Q: What surface of the target does this nanobody cover? The target is large ribosomal subunit protein mL53, from therian mammals.

Target sequence: MAAALARLGLRPVKLVRVQFCPFEKNVESTRTFLQTVSSEKVRATNLNCSVIADVRHDGSEPCVDVLFGDGYRLIMRGAHLTTQEMLSALASHIRDRNAAAASAPGADKVAPGTSTRR

Starting nanobody: ELQLVESGGGLVQAGGSLTVSCAASGRTSDIVVVAWSRQAPGKERELVAGIDRAGSTYYADTVKGRFTISRDNAKNTLYLQMNSLKPEDTAMYYCAAFLMYRGRDPNLEDYWGQGTQVTVSG

The two are predicted to dock like this:
């Protein structure tokens, strides 16, 4: 899972906050998601993306909150989601943004200062 | 490795008080959160109280106002003071620790003690 995410990269992702309360039920998928997105190979794909481990002790439900550079937020409540489901959702949103960037005028050049619509 | 050893359990009358202790040894510097959980016969394990490095505490609603968690960092010992005990507090009480540290990749580890029995009669 980490290798696939590292190949895709985190370029459009600004912040990933992973919240869980240890010793509670249904947190294993969220803990595994944290380990995957925090791995060295994945972190290297965007050094400006913050990954925050919000370790709680108040019985809070597990939650993954992803902020993209365009302001969109993906919120995944991990109590009933597998790690693969959460990584697939993240990957889908990354692909959408990569596709939108590739379709913008001038994007093919990847030149500094090239404007995109919006 | 981290080892956790509970002690202080016993038989107590309803309305009484008891303190259980958890001595930690080994890799105590990586501990992020420590907690007490309990399990009564035939029931699922229940988080009772927790404390983080900053001293911020949590209590389950079923024990709030009656139980107090505390930590002695010099002795690497976690305490649970239980007051106004009820028969429904009867359970095996477990000490647990969550460790998080980073090498090349993050490491997340849970350690549990073997438990100490608390029995509340009456």
């Amino acid at each position: 899972m980490a290798a696939a995410l590292a190949r895709l990269g985190l370029r459009p992702v600004k912040l990933v906050r992973v919240q869980f309360c240890p010793f509670e039920k249904n947190v294993e998928s969220t803990r595994t998601f944290l380990q995957t997105v925090s791995s060295e190979k994945v972190r290297a794909t965007n050094l400006n993306c913050s990954v925050i481990a919000d370790v709680r002790h108040d019985g809070s439900e597990p939650c993954v909150d992803v902020l993209f550079g365009d302001g969109y937020r993906l919120i995944m409540r991990g109590a009933h989601l597998t790690t693969q489901e959460m990584l697939s959702a993240l990957a889908s949103h990354i692909r959408d943004r990569n596709a939108a960037a590739a379709s913008a005028p001038g994007a093919d050049k990847v030149a500094p200062g090239t404007s995109t619509r919006r | 490795e981290l080892q956790l050893v509970e002690s202080g359990g016993g038989l107590v009358q309803a309305g009484g008080s008891l303190t259980v202790s958890c001595a930690a040894s080994g890799r105590t510097s990586d501990i992020v959160v420590v907690a007490w959980s309990r399990q009564a016969p035939g029931k699922e394990r229940e988080l009772v109280a927790g404390i983080d490095r900053a001293g911020s505490t949590y209590y389950a609603d079923t024990v709030k106002g009656r139980f107090t968690i505390s930590r002695d960092n010099a002795k690497n010992t976690l305490y649970l003071q239980m007051n106004s005990l009820k028969p429904e507090d009867t359970a095996m009480y477990y000490c647990a620790a969550f460790l998080m540290y980073r090498g090349r990749d993050p490491n997340l580890e849970d350690y549990w003690g073997q438990g100490t029995q608390v029995t509340v009669s009456g």

A: It covers a helical face running from Glu28 to Arg43, a loop bearing Pro22 and Phe23, strand residues including Phe20 and Val55, and another loop bearing His57 and Asp58. The binder's CDR3 lies along the helical face, CDR2 meets the His57 loop, and residues from CDR1, CDR3 and the framework meet target Phe23. Both chains are numbered sequentially, with no antibody numbering scheme. All structures and binding effects here come from computation rather than measurement.

Q: With the starting design as the running best, what does p.Leu108Ile do in CDR3?

A: Predicted binding is weaker. Binder Leu108 rests against Arg31, Leu34 and Gln35 on the target helix, and isoleucine misses Leu34, probably because it branches closer to the backbone. Binder Leu47 also loses touch with target Phe23, and binder Arg104 loses its backbone hydrogen bond to target Arg43.

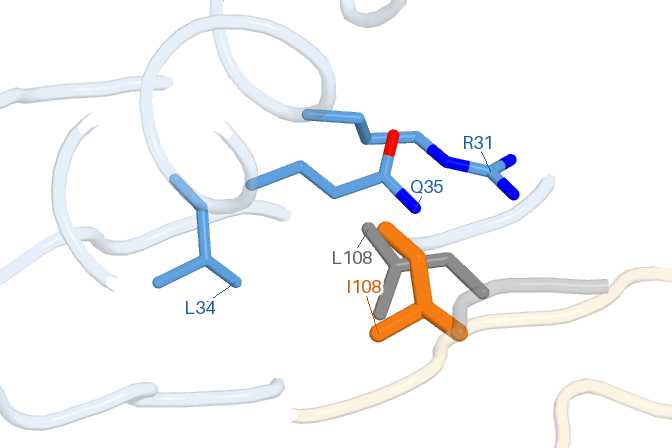
The p.Leu108Ile site, with the old side chain gray, the new one orange, and target Arg31, Leu34 and Gln35 blue. These views use one predicted model apiece and draw its polar contacts as dashes; the text goes by what most predictions agree on, which may be fewer bonds.

Q: What about p.Ala35Ile in CDR1?

A: It is predicted to weaken binding greatly. The methyl group of binder Ala35 touches target Phe23, whereas the mutant cannot be placed reliably on the target. A rigid, beta-branched side chain may fit badly beside that ring.

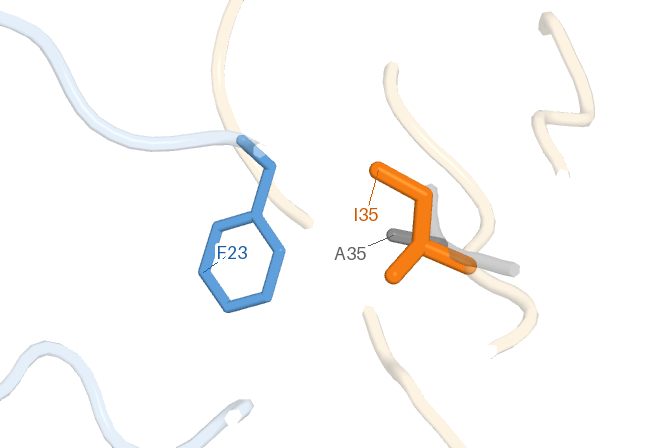
Mutation p.Ala35Ile beside target Phe23.

Q: And p.Val33Pro, in the same CDR?

A: This mutant is a far poorer predicted binder. Binder Val33 spans target Phe23 and His57, linking the two loops. With proline there is no trustworthy model of the complex. Proline restricts the backbone and removes an amide hydrogen, so it may distort this stretch of CDR1.

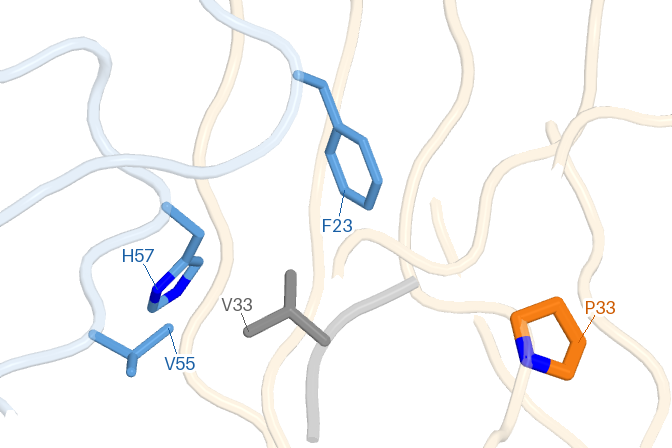
The p.Val33Pro mutant laid onto the earlier design's pose, with target Phe23, Val55 and His57.

Q: How does p.Phe98Glu in CDR3 fare?

A: The predicted effect is strongly negative. Binder Phe98 nestles among target Phe20, Pro22, Phe23, Arg31 and Val55. Glutamate keeps Pro22 and Phe23 and forms a salt bridge with Arg31, but leaves Phe20 and Val55 to binder Leu108. Binder Met100 also loses target Ala53 and Val55. An ion pair seems poor compensation for putting charge into a largely nonpolar patch.

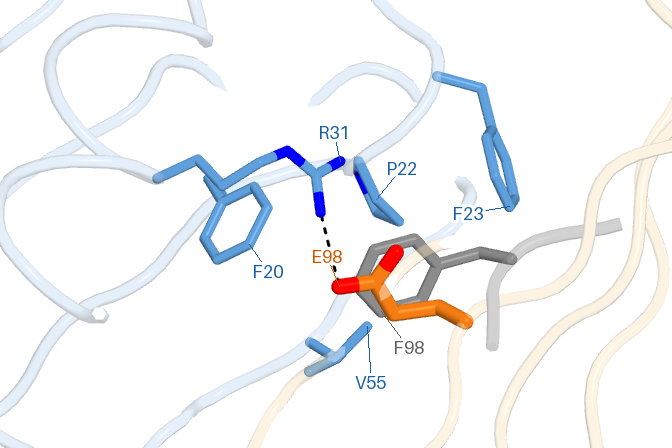
Mutation p.Phe98Glu among target Phe20, Pro22, Phe23, Arg31 and Val55.

Q: What happens with p.Asp105Asn, further along CDR3?

A: Predicted binding is essentially unchanged, so the mutation is not kept. Binder Asp105 touches target Ser39 and hydrogen-bonds to the backbone of Glu40, while asparagine retains only the Ser39 contact. Neither the charge nor that bond appears to contribute much.

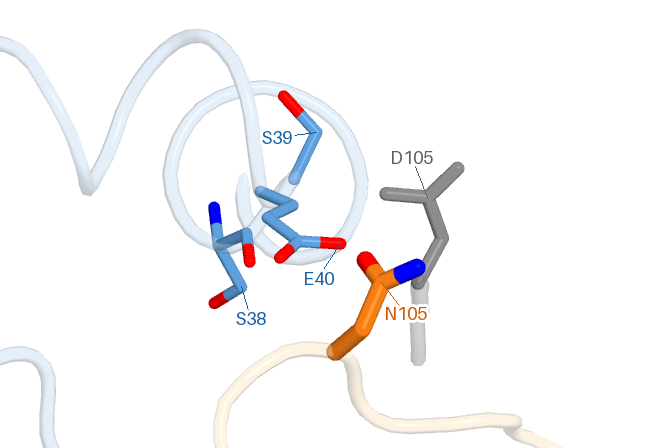
Mutation p.Asp105Asn near target Ser38, Ser39 and Glu40.

Q: What does p.Phe98Val do?

A: It is predicted to diminish binding sharply. No dependable bound arrangement emerges, so the new contacts are unknown. Valine is nonpolar, but presumably cannot stand in for a ring that reaches from target Phe23 to Phe20 and Val55.

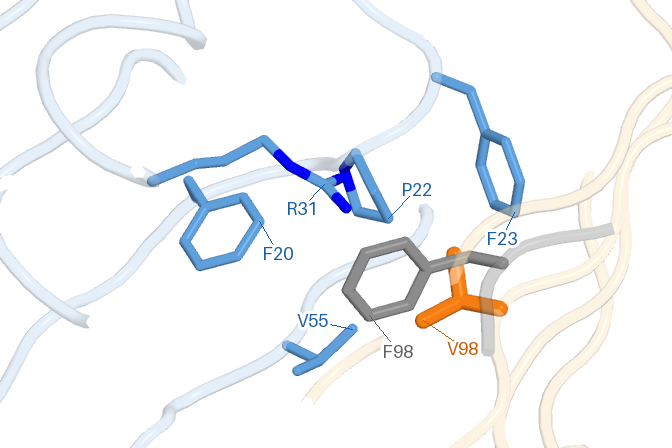
Mutation p.Phe98Val with target Phe20, Pro22, Phe23, Arg31 and Val55.

Q: And p.Asp110Trp, near the end of CDR3?

A: Predicted binding is much weaker. Binder Asp110 forms a salt bridge with target Arg31, though it sits near the like-charged Glu28. Tryptophan contacts target Phe20, Pro22 and Arg31 and hydrogen-bonds to the Pro22 backbone, but the salt bridge goes, and binder Phe98 loses Arg31. Those losses probably outweigh the added contact.

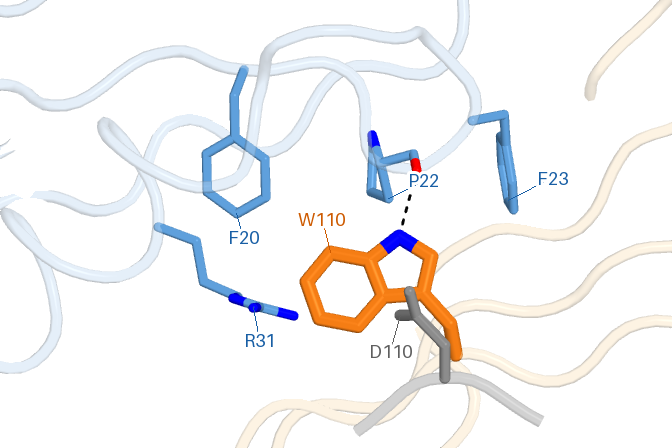
Mutation p.Asp110Trp near target Phe20, Pro22, Phe23 and Arg31.

Q: How about p.Val32Phe in CDR1?

A: The predicted effect is negative. Both valine and phenylalanine lean on target Val55, so the larger side chain finds no new partner. The contacts do not explain the decline.

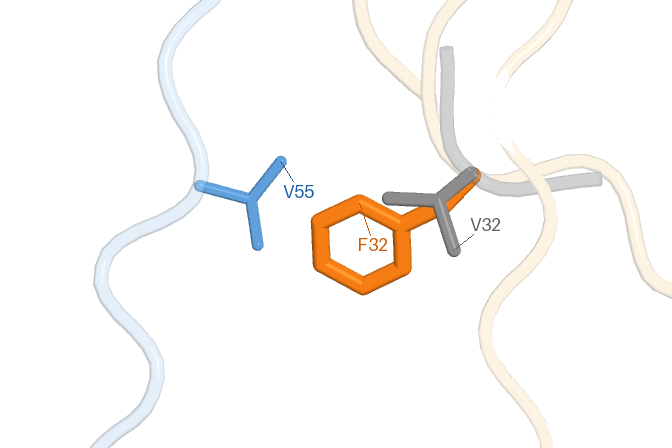
Mutation p.Val32Phe beside target Val55.

Q: What comes of p.Phe98Gln?

A: It makes a much poorer predicted binder. The modelled complex is too uncertain to show what replaces the ring's contacts. Glutamine is neutral, which suggests that glutamate's charge was not the whole problem and that losing the ring matters in itself.

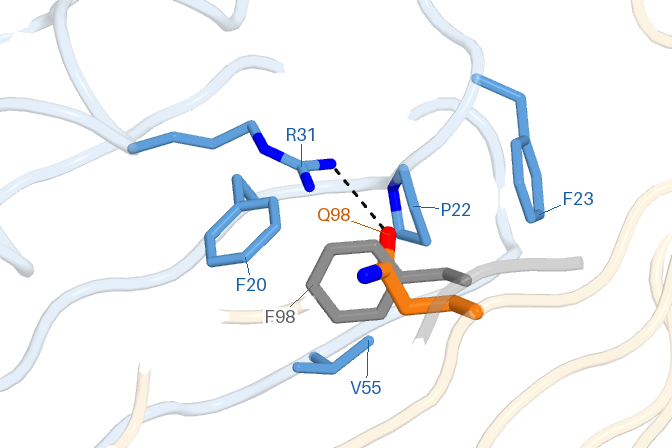
Mutation p.Phe98Gln among target Phe20, Pro22, Phe23, Arg31 and Val55.

Q: And p.Phe98Met?

A: Predicted binding is again far weaker, with no reliable placement on the target. Methionine is long and hydrophobic, but flexible. The patch around target Phe20, Pro22 and Phe23 seems to prefer a flat, rigid aromatic face.

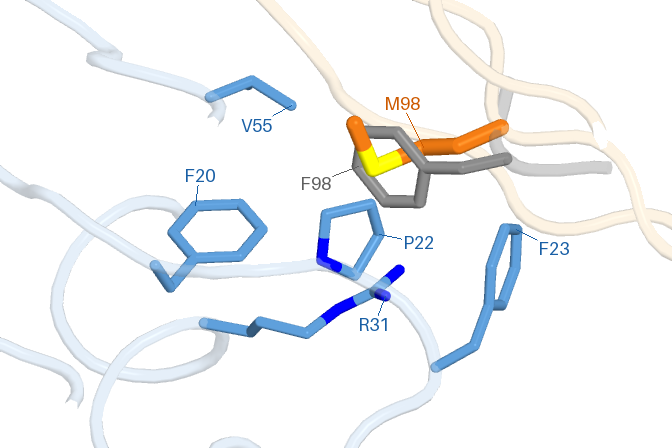
Mutation p.Phe98Met with target Phe20, Pro22, Phe23, Arg31 and Val55.

Q: What does p.Tyr58Thr do in CDR2?

A: It is predicted to strengthen binding, and this mutant replaces the starting design as the running best. Binder Tyr58 lies against target His57 and Asp58. Threonine keeps both contacts and adds hydrogen bonds to the backbone and side chain of His57. Binder Asp52 also gains a hydrogen bond to that histidine, although binder Met100 loses target Val55. A hydroxyl held close to the backbone appears better placed for this polar loop than one at the tip of a ring.

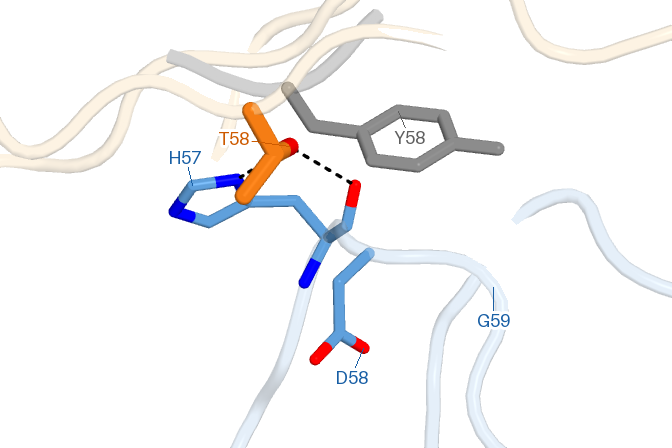
Mutation p.Tyr58Thr beside target His57, Asp58 and Gly59.

Q: On that background, how does p.Ala96Tyr in CDR3 fare?

A: The predicted effect is large and negative. Binder Ala96 touches target Phe23. Tyrosine reaches Pro22 as well, but binder Phe98 loses its contact with Phe23, suggesting that the new ring disrupts an already close fit.

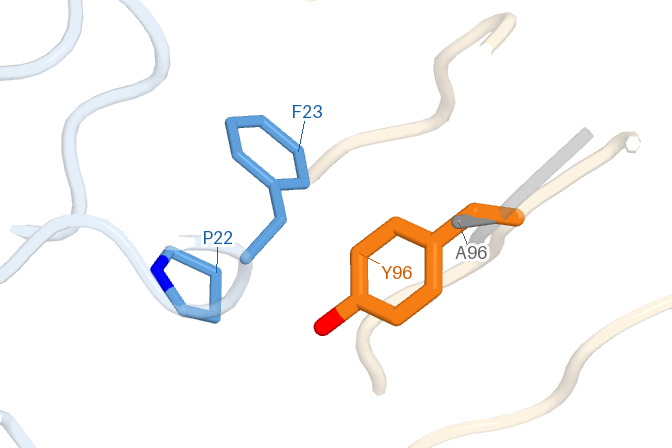
Mutation p.Ala96Tyr beside target Pro22 and Phe23.

Q: What about p.Ile51Thr in CDR2?

A: Predicted binding is stronger, so the running best now carries p.Ile51Thr + p.Tyr58Thr. Isoleucine and threonine both only graze target His57, while binder Val33 gains a contact with target Val55. The benefit may be indirect, since the residue's own contacts do not account for it.

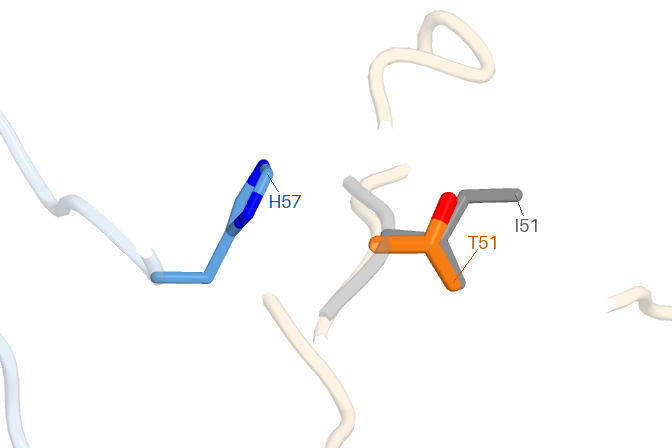
Mutation p.Ile51Thr near target His57.

Q: What happens with p.Phe98Gly?

A: It is predicted to weaken binding. Glycine gives up the ring's broad contact and merely brushes target Pro22 and Phe23. Binder Leu108 picks up target Phe20 and Val55 but leaves Arg31, Leu34 and Gln35, apparently filling the vacancy at the helix's expense. The drop is milder than for the other replacements here, though it is judged against a different running best.

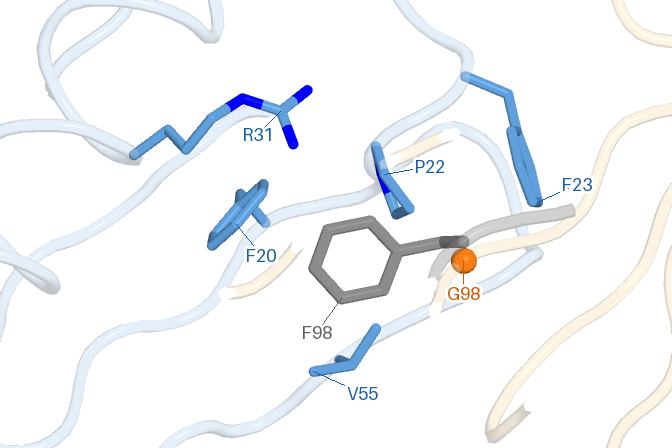
Mutation p.Phe98Gly among target Phe20, Pro22, Phe23, Arg31 and Val55.

Q: And p.Pro106Leu in CDR3?

A: This mutation is predicted to boost binding, and it joins the two threonines in the running best. Just before the change, binder Pro106 rests only on target Ser38. Leucine keeps that contact, reaches Leu34 and makes a backbone hydrogen bond to Gln35. Replacing proline frees a backbone amide and extends the nonpolar side chain, and either could help against this helix.

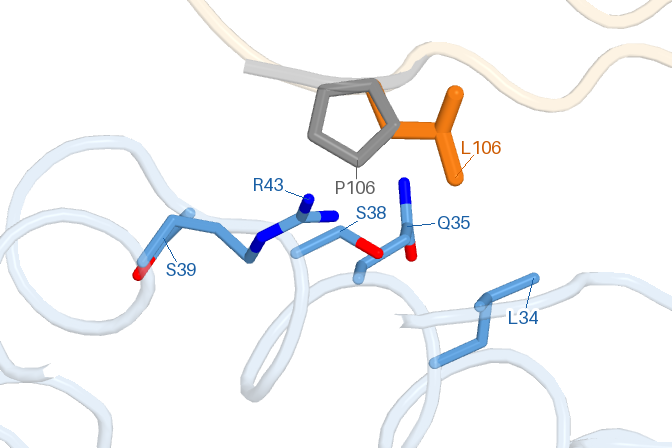
Mutation p.Pro106Leu with target Leu34, Gln35, Ser38, Ser39 and Arg43.

Q: What does p.Ala35Met do?

A: The predicted effect is about neutral, and alanine stays. Methionine still touches target Phe23. Binder Val33 loses target Pro22, Phe23 and Val55, while binder Leu47 gains target Glu24 and binder Asp110 gains Phe23. Size alone therefore seems not to explain the isoleucine result. A flexible, unbranched chain may adapt where a branched one cannot, though the backgrounds differ.

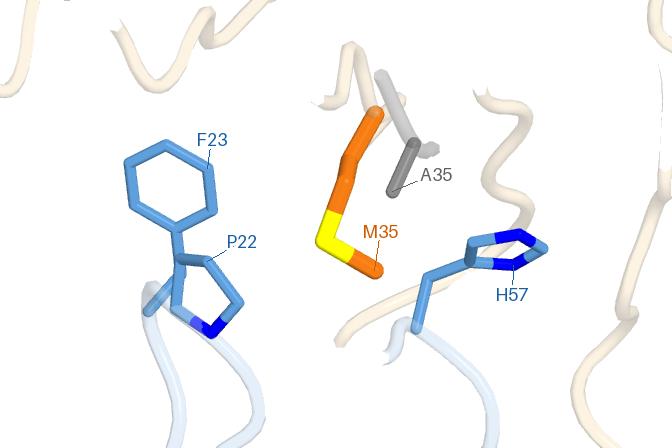
Mutation p.Ala35Met near target Pro22, Phe23 and His57.

Q: How about p.Gly50Tyr in CDR2?

A: Predicted binding stays about level, so glycine is retained. Binder Gly50 makes a backbone hydrogen bond to target His57. Tyrosine instead lies against His57 and hydrogen-bonds to Glu24. Among other shifts, binder Arg102 gains target Arg43, while binder Val33 loses target Phe23 and Val55. The gains and losses plausibly cancel.

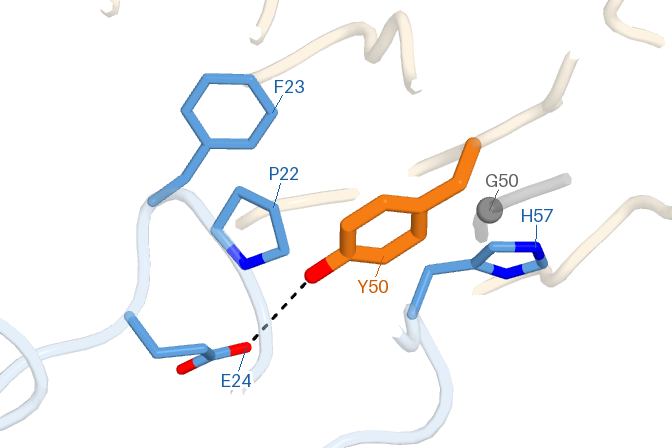
Mutation p.Gly50Tyr with target Pro22, Phe23, Glu24 and His57.

Q: And p.Asp52Thr, also in CDR2?

A: That mutant is a poorer predicted binder. Binder Asp52 both presses against target His57 and hydrogen-bonds to it, whereas threonine scarcely reaches it. The carboxylate probably offers the histidine a reach and geometry that the shorter side chain lacks.

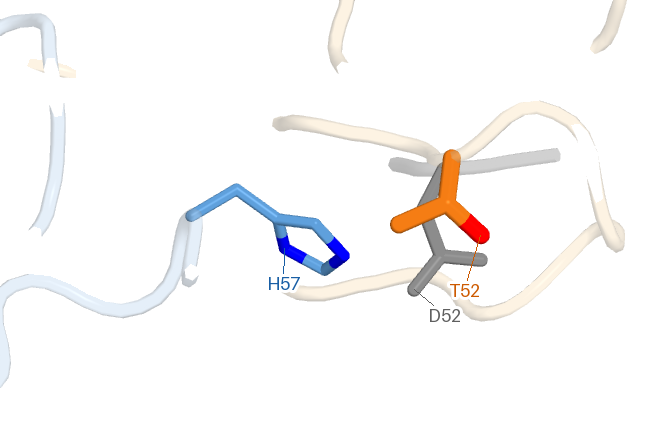
Mutation p.Asp52Thr beside target His57.

Q: Which design ranks best overall?

A: The one carrying p.Ile51Thr + p.Tyr58Thr + p.Pro106Leu. Its predicted binding is far stronger than the starting design's, and its interface is modelled with confidence.

Its sequence: ELQLVESGGGLVQAGGSLTVSCAASGRTSDIVVVAWSRQAPGKERELVAGTDRAGSTTYADTVKGRFTISRDNAKNTLYLQMNSLKPEDTAMYYCAAFLMYRGRDLNLEDYWGQGTQVTVSG

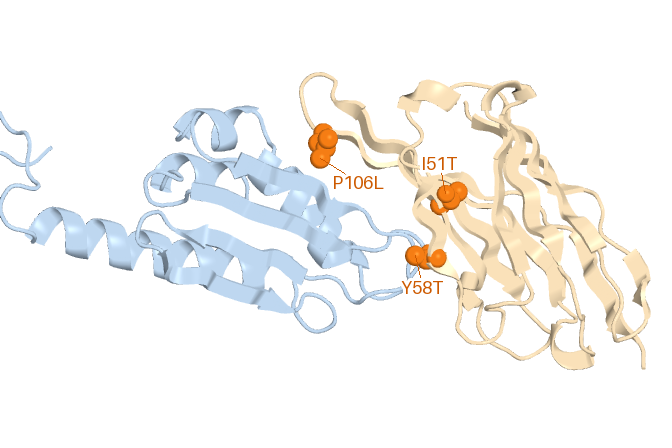
The whole final complex, with the target pale blue, the binder pale orange, and side chains that differ from the start as orange spheres.

Q: What does this target want from a binder?

A: The predictions favor a nonpolar center built on binder Phe98, whose ring meets target Phe20, Pro22, Phe23, Arg31 and Val55. Every replacement tried there weakens predicted binding. Around target Phe23, they favor the binder's compact Val33, Ala35 and Ala96, with methionine tolerated at position 35.

At target His57, they favor short polar side chains that can hydrogen-bond, namely binder Asp52 and Thr58. Binder Thr51 helps too, for less clear reasons. Along the target helix, they favor leucines at binder positions 106 and 108, both reaching target Leu34, and binder Asp110 paired with target Arg31. The charge at binder position 105 seems dispensable.

On the binder, the predictions argue against proline at 33, isoleucine at 35 or 108, threonine at 52, and the large aromatics tried at 32, 96 and 110. Above all, they favor leaving the fit of binder Phe98 undisturbed, even when a bulkier neighbor offers extra contact.